Engineer: How does a helical minibinder cover a greasy patch while accommodating the charged side chains around it? That is the problem posed by this HTH arsR-type domain-containing protein from Alphaproteobacteria.

The target is: MTQTTLPVFDETTTTEDMDRMVRNAERACNFLKSIAHEGRMMILCHLATGEKSVTELEDLLSARQAAVSQQLGRLRMEGLVQPRRDGKTIYYSLTDDRPKKIMEVVYDLFCNDD

The starting binder is: SREAEIMALINLLIAAIAFLVKDNEEYRKKFEEIIEAFISGEKSKKEIAKELFELFMEVAKAEEEEENQ

Co-folded model of the target and the binder:
């Protein structure tokens, strides 16, 4: 099954599609707000390559532990990351594939050009 | 495909920005300019997605600052 190539403001959009767009606007806004912070976006970009501890994220972001932990807490509340305890260390990873795919596109737009 | 993924992001951003900017004339003008460039084919899909994402970040940041006052 091939993806539709022109889904944006198409005059052939059905009433059902328009209703879904209205309902999805709030969801889209909430999701984008959760990632529309430089620190949170960078955390998500790094987690797209695999789970990481808070210490690893501190090093990658050159940020203080409290700031990283605060941003991870907000991402966890939004359901975007999940913790895994291994002894005294806590690792974070993305919750599913859908945030990964969106974050990969965002990463490509800002960090890679292809 | 990568192009399909970029279009999905563009659709997501358009919906979110349209939801947020209805009462701010400056942001609405910026949004409309980006949409006009997209429709005209003046800019690539990657450029449009980047501009839309940057606009969304600007609007979301401004709203967060207003709530903190």
């Amino acid at each position: 099954m091939t993806q539709t190539t022109l889904p944006v403001f198409d005059e052939t959009t059905t009433t059902e599609d328009m209703d879904r767009m209205v309902r999805n606007a709030e969801r889209a806004c909430n999701f984008l707000k959760s990632i529309a912070h430089e620190g949170r976006m960078m955390i998500l970009c790094h987690l797209a390559t695999g789970e990481k501890s808070v210490t690893e994220l501190e090093d990658l972001l050159s940020a203080r532990q409290a700031a990283v932990s605060q941003q991870l807490g907000r991402l966890r509340m939004e359901g975007l990351v999940q913790p895994r305890r291994d002894g005294k260390t806590i690792y974070y990873s993305l919750t599913d594939d859908r945030p990964k795919k969106i974050m990969e596109v965002v990463y490509d737009l800002f960090c890679n050009d292809d | 495909s990568r192009e399909a993924e970029i279009m999905a992001l563009i659709n997501l951003l358009i919906a979110a920005i349209a939801f947020l900017v209805k009462d701010n004339e400056e942001y609405r003008k910026k949004f409309e300019e980006i949409i006009e460039a997209f429709i005209s084919g003046e800019k690539s899909k990657k450029e449009i997605a980047k501009e839309l994402f940057e606009l969304f970040m600007e609007v979301a940041k401004a709203e967060e600052e207003e709530e903190n006052q």

Analyst: Every structure and binding outcome here comes from computation, not from experiment. The binder meets the target with its first and third helices. Each step swaps binder residues in the reference, the best design so far.

Engineer: What does Lys50Arg do? That lysine, on helix 3, rests against target Phe110.

Analyst: Predicted affinity is essentially unchanged, so the start remains the reference. The binder shifts, but arginine still meets Phe110, probably because both side chains are long and positive.

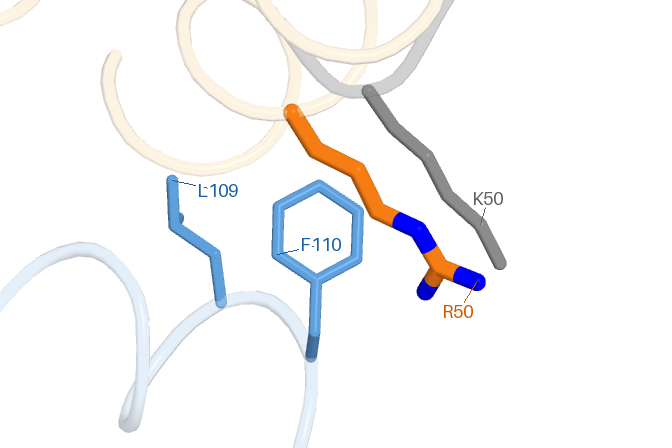
Lys50Arg, with the old side chain gray, the new one orange and target Leu109 and Phe110 blue. Dashes in these pictures mark polar contacts in a single prediction; the text counts only contacts that most of the models share.

Engineer: And Leu13Phe/Glu64Asp? Leu13, on helix 1, touches target Leu32, while Glu64, on helix 3, pairs with target Arg74.

Analyst: The calculation disfavors the pair, and it is dropped. No reliable complex emerges, so contacts cannot explain why.

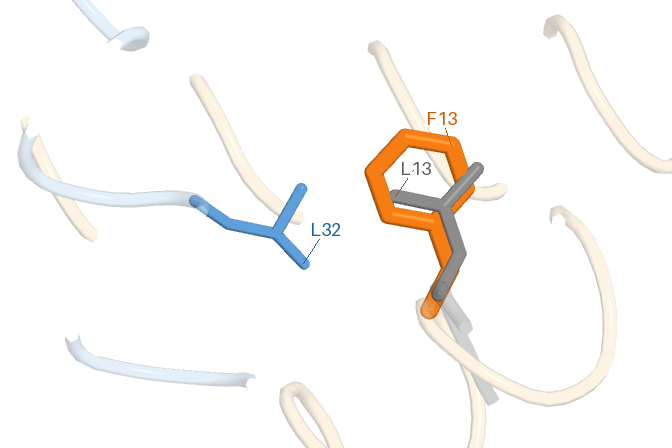
Leu13Phe beside target Leu32.

Engineer: What about Phe19Tyr/Lys50Arg/Phe56Leu? On helix 1, Phe19 covers target Ala25 and Cys29. On helix 3, Lys50 meets target Phe110, and Phe56 meets target Leu32, Lys33 and Ala36.

Analyst: Predicted affinity increases, and all three swaps enter the reference. In a shifted pose, Tyr19 lies on target Glu26 and Cys29, Arg50 hydrogen-bonds to the backbone of target Leu109, and Leu56 keeps Leu32 and Ala36. Binder Glu64 gains a salt bridge to target Arg40, while binder Leu12 leaves target Phe31. The new seating may help, but no single swap can take the credit.

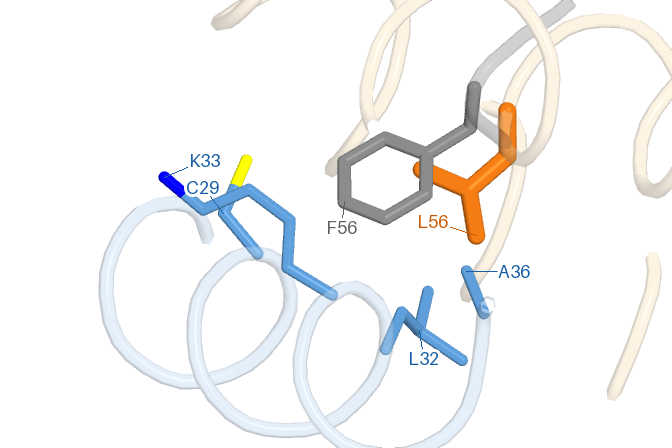
Phe56Leu among target Cys29, Leu32, Lys33 and Ala36.

Engineer: Arg50Thr replaces the arginine bonded to target Leu109. What follows?

Analyst: The design is predicted to bind far more weakly, so arginine stays. Its placement is uncertain, but threonine may be too short to reach that backbone, and its branching suits helices poorly.

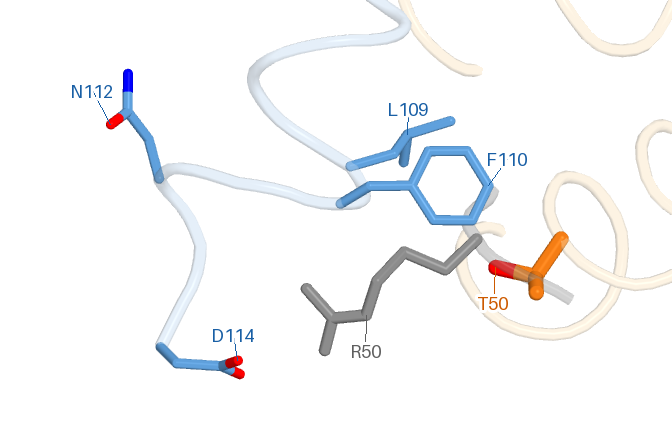
Arg50Thr near target Leu109, Phe110, Asn112 and Asp114.

Engineer: How about Phe53Glu/Glu64Gln? Phe53, on helix 3, sits among target Ile35, Met41, Val106 and Phe110, and Glu64 pairs with target Arg40.

Analyst: This is predicted to be severely damaging and is discarded. There is no dependable structure to inspect. Burying a charge in a greasy pocket is a plausible cost, though glutamine also gives up the charge that paired with Arg40.

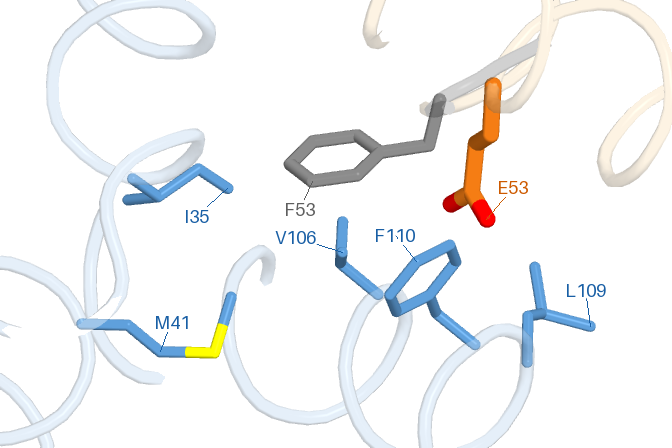
Phe53Glu amid target Ile35, Met41, Val106, Leu109 and Phe110.

Engineer: What of Ala16Gly, where helix 1 presses a methyl group against target Cys29?

Analyst: It is predicted to bind more tightly and becomes the reference. Glycine only grazes target Ala25, Ala28, Cys29 and Leu32, but binder Leu12 regains target Phe31, and binder Met57 reaches target His37. Glycine usually destabilizes helices, yet removing the methyl may let neighboring side chains settle closer.

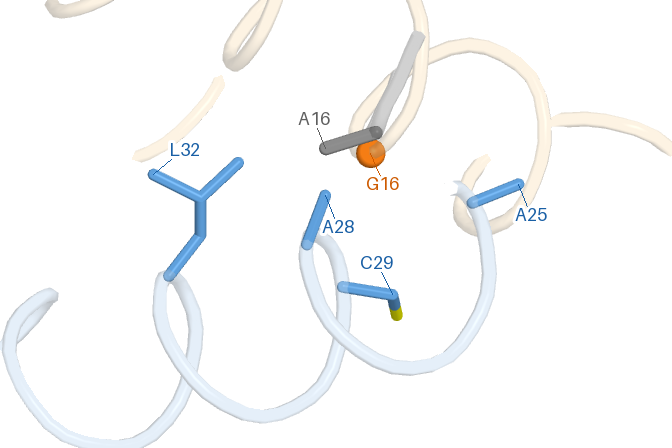
Ala16Gly facing target Ala25, Ala28, Cys29 and Leu32.

Engineer: Next door, binder Ala15 touches target Ala25. What does Ala15Leu do?

Analyst: The calculation favors it, and it is carried forward. Leucine spans target Ala25 and Ala28, whose small side chains presumably leave room for a larger hydrophobic partner.

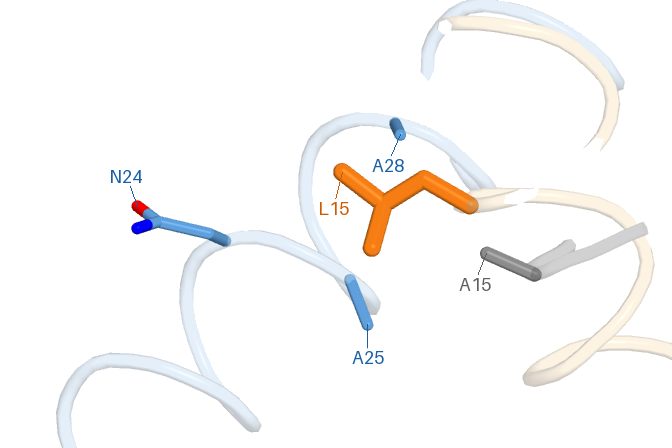
Ala15Leu beside target Asn24, Ala25 and Ala28.

Engineer: Consider Ile6Leu/Tyr19His/Arg50Lys. Ile6, on helix 1, brushes target Val105, and Tyr19 covers target Ala25, Glu26 and Cys29. Arg50 now meets target Phe110 and pairs with target Asp113.

Analyst: Predicted affinity decreases, so the reference holds. All those contacts survive, and target Leu109 is now touched by Lys50 and faintly by Leu6. The contacts do not explain the loss.

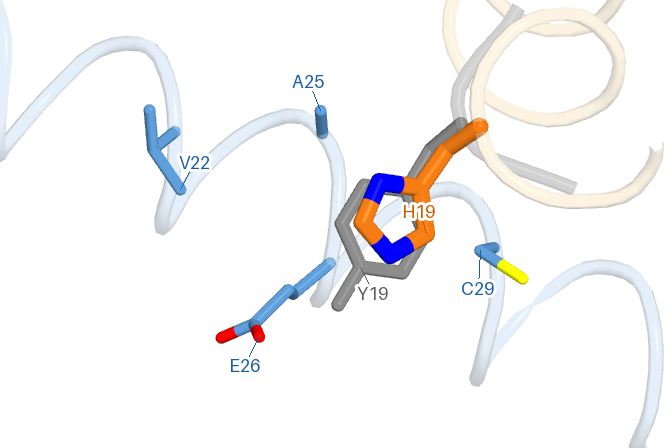
Tyr19His near target Val22, Ala25, Glu26 and Cys29.

Engineer: And Leu9Phe/Lys46Arg? Leu9, on helix 1, touches target Val105. Lys46, on helix 3, pairs with target Asp108 and leans on target Leu109.

Analyst: This design is superior by the score, and both swaps are kept. Phe9 spreads across target Ile102, Val105, Val106 and Leu109, while Arg46 keeps the lysine's partners. The ring may fill this hydrophobic patch better, though the step does not separate the two swaps.

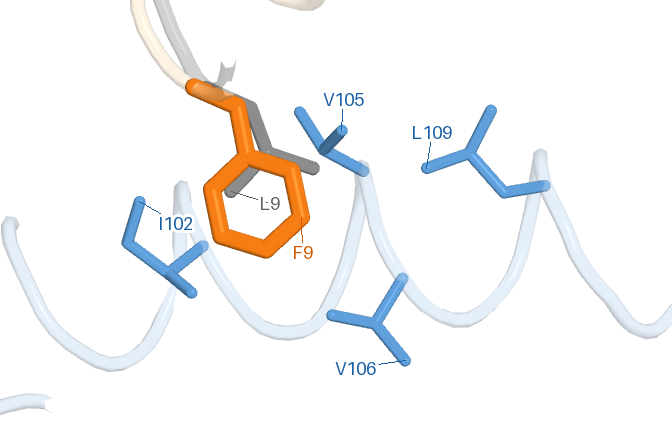
Leu9Phe against target Ile102, Val105, Val106 and Leu109.

Engineer: What happens with Lys45Asn/Leu56Phe? Lys45, on helix 3, has no lasting target partner, and Leu56 touches target Leu32 and Ala36.

Analyst: Predicted affinity decreases sharply, and neither is kept. Asn45 stays unengaged, and Phe56 adds target Cys29 and Lys33. However, binder Arg2, Leu20 and Phe53 lose their packing against target Asp108, Lys33 and Val106, respectively. The ring may wedge the surfaces apart, although Asn45 could also weaken its helix.

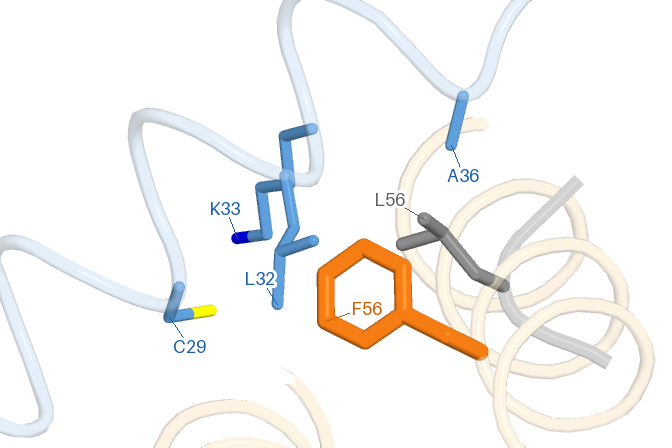
Leu56Phe among target Cys29, Leu32, Lys33 and Ala36.

Engineer: Then Leu15Ile/Leu56Met? Leu15 lies on target Asn24, Ala25 and Ala28, and Leu56 on target Leu32 and Ala36.

Analyst: It is inferior by the score, so both leucines remain. Ile15 trades Asn24 for target Pro7, and Met56 keeps the same partners. Side-chain shape may matter, but these contacts offer no clear cause.

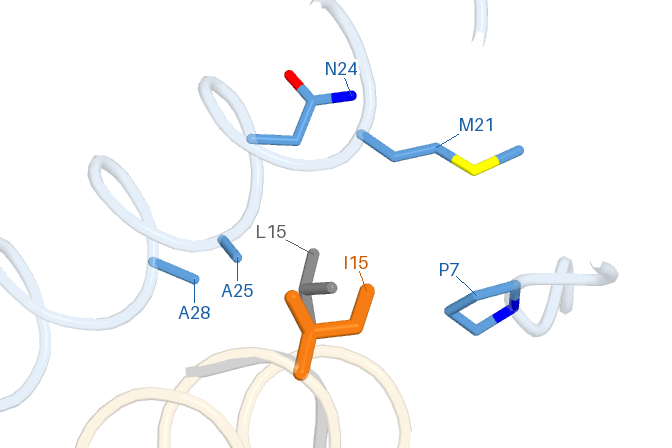
Leu15Ile near target Pro7, Met21, Asn24, Ala25 and Ala28.

Engineer: What about Leu12Phe/Tyr19His/Arg50Val? Leu12, on helix 1, meets target Ala28, Phe31 and Leu32, and Tyr19 covers target Ala25, Glu26 and Cys29. Arg50 lies along target Leu109 and Phe110, bonding to the former's backbone.

Analyst: The trio is predicted to bind more weakly and is set aside. Phe12 adds target Ile102, but His19 loses Glu26, and Val50 retains only Phe110. The missing hydrogen bond is one possible cause among several.

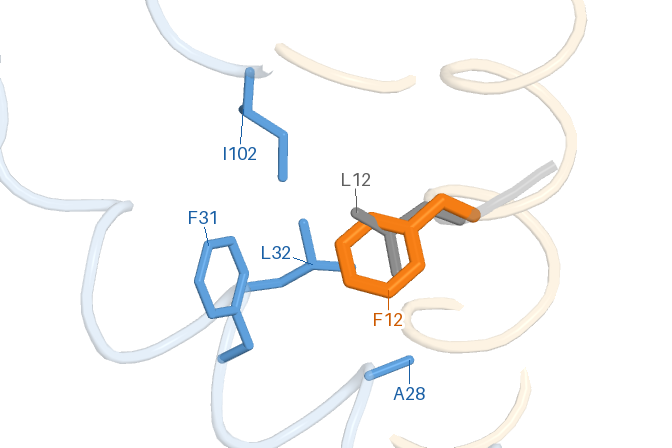
Leu12Phe amid target Ala28, Phe31, Leu32 and Ile102.

Engineer: How does Ala49Ile fare? That alanine, on helix 3, touches target Leu109.

Analyst: The calculation strongly disfavors it, so alanine stays. Ile49 still touches Leu109, and binder Leu12 gains target Ile102. But binder Arg46 loses its salt bridge to target Asp108, and binder Arg50 loses both its hydrogen bond and its packing with Leu109. The added bulk probably pushes these neighbors off their partners.

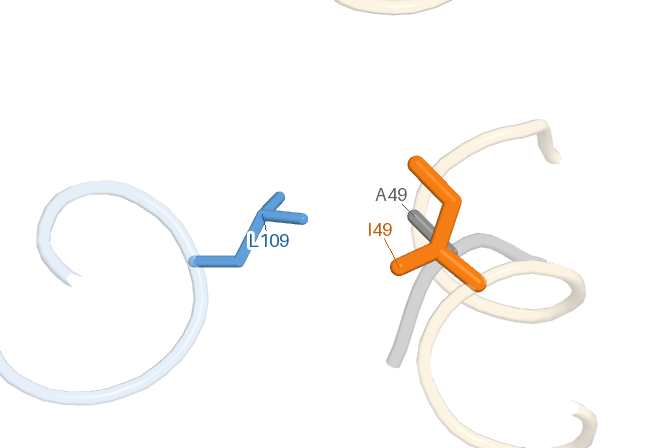
Ala49Ile beside target Leu109.

Engineer: And Leu15Ile alone, at the leucine covering target Asn24, Ala25 and Ala28?

Analyst: It is predicted to be tolerated, with no clear gain, so the reference stands. Ile15 keeps only Ala25, suggesting that the exact fit here is forgiving. That points to Leu56Met as the liability in the earlier pair, at least alongside Ile15.

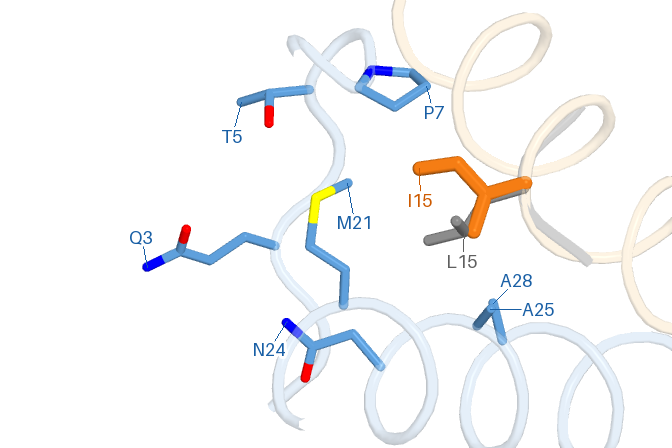
Leu15Ile with target residues including Pro7, Asn24, Ala25 and Ala28.

Engineer: Arg2Glu reverses a helix 1 charge that pairs with target Asp108. What is the result?

Analyst: Predicted affinity holds about level, and the swap is not adopted. Glu2 has no stable partner, but binder Arg46 gains a hydrogen bond to the Asp108 backbone and touches target Asp114, which may compensate.

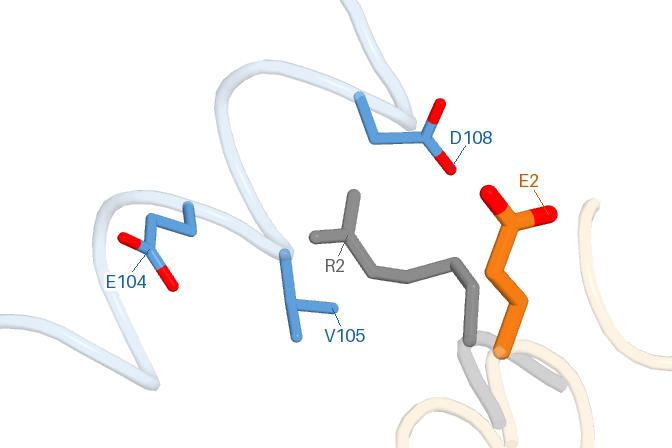
Arg2Glu near target Glu104, Val105 and Asp108.

Engineer: What about Arg50Ile/Phe53Ile/Glu64Met? Arg50 holds target Leu109 and Phe110, Phe53 contacts target Met41, Val106 and Phe110, and Glu64 pairs with target Arg40 and Arg74.

Analyst: The design is far inferior by the score and is rejected. Ile50 keeps the packing without the hydrogen bond, Ile53 reaches only Phe110, and Met64 disengages. Binder Phe9, Glu54 and Glu63 also lose target Leu109, Phe110 and Lys33, respectively. Hydrophobicity alone seems a poor substitute for shape and charge, though the blame cannot be divided.

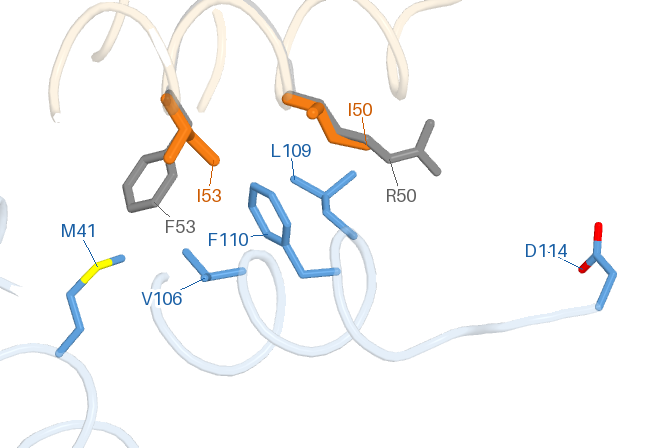
Arg50Ile/Phe53Ile near target Met41, Val106, Leu109, Phe110 and Asp114.

Engineer: Which design is best overall?

Analyst: The one carrying Leu9Phe/Ala15Leu/Ala16Gly/Phe19Tyr/Lys46Arg/Lys50Arg/Phe56Leu, which is predicted to bind far more tightly than the start.

Its sequence is: SREAEIMAFINLLILGIAYLVKDNEEYRKKFEEIIEAFISGEKSKREIARELFELLMEVAKAEEEEENQ

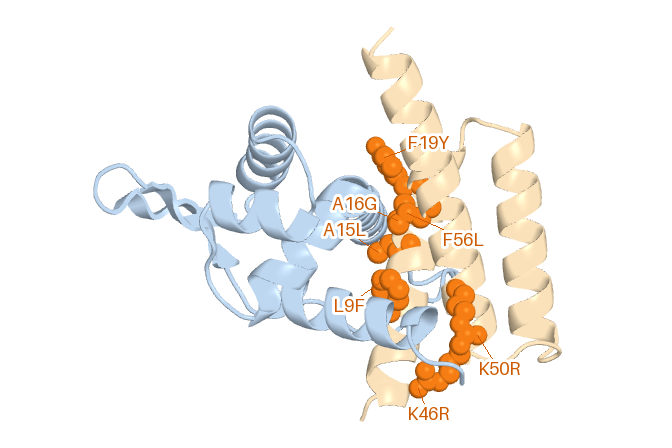
The final complex, with the target pale blue, the binder pale orange and side chains that differ from the start as orange spheres.

Engineer: So what does this target want from a binder?

Analyst: The predictions favor a fitted hydrophobic face with charged edges. On binder helix 1, that means glycine at 16 and leucine or isoleucine at 15. Leu12 and Leu13 cover target Leu32, flanked by Phe9 and Tyr19, each favored only as part of a combination.

On helix 3, they favor Phe53 in the pocket at target Met41, Val106 and Phe110, leucine at 56, a small alanine at 49, and Arg50 reaching the backbone of target Leu109. At the edges, binder Arg46 pairs with target Asp108, and binder Glu64 with target Arg40 and Arg74, whereas the salt bridge from binder Arg2 appears dispensable.

The predictions argue most directly against isoleucine at 49 and threonine at 50. Combined swaps also caution against phenylalanine or methionine at 56, histidine at 19, and replacing Phe53 or Glu64.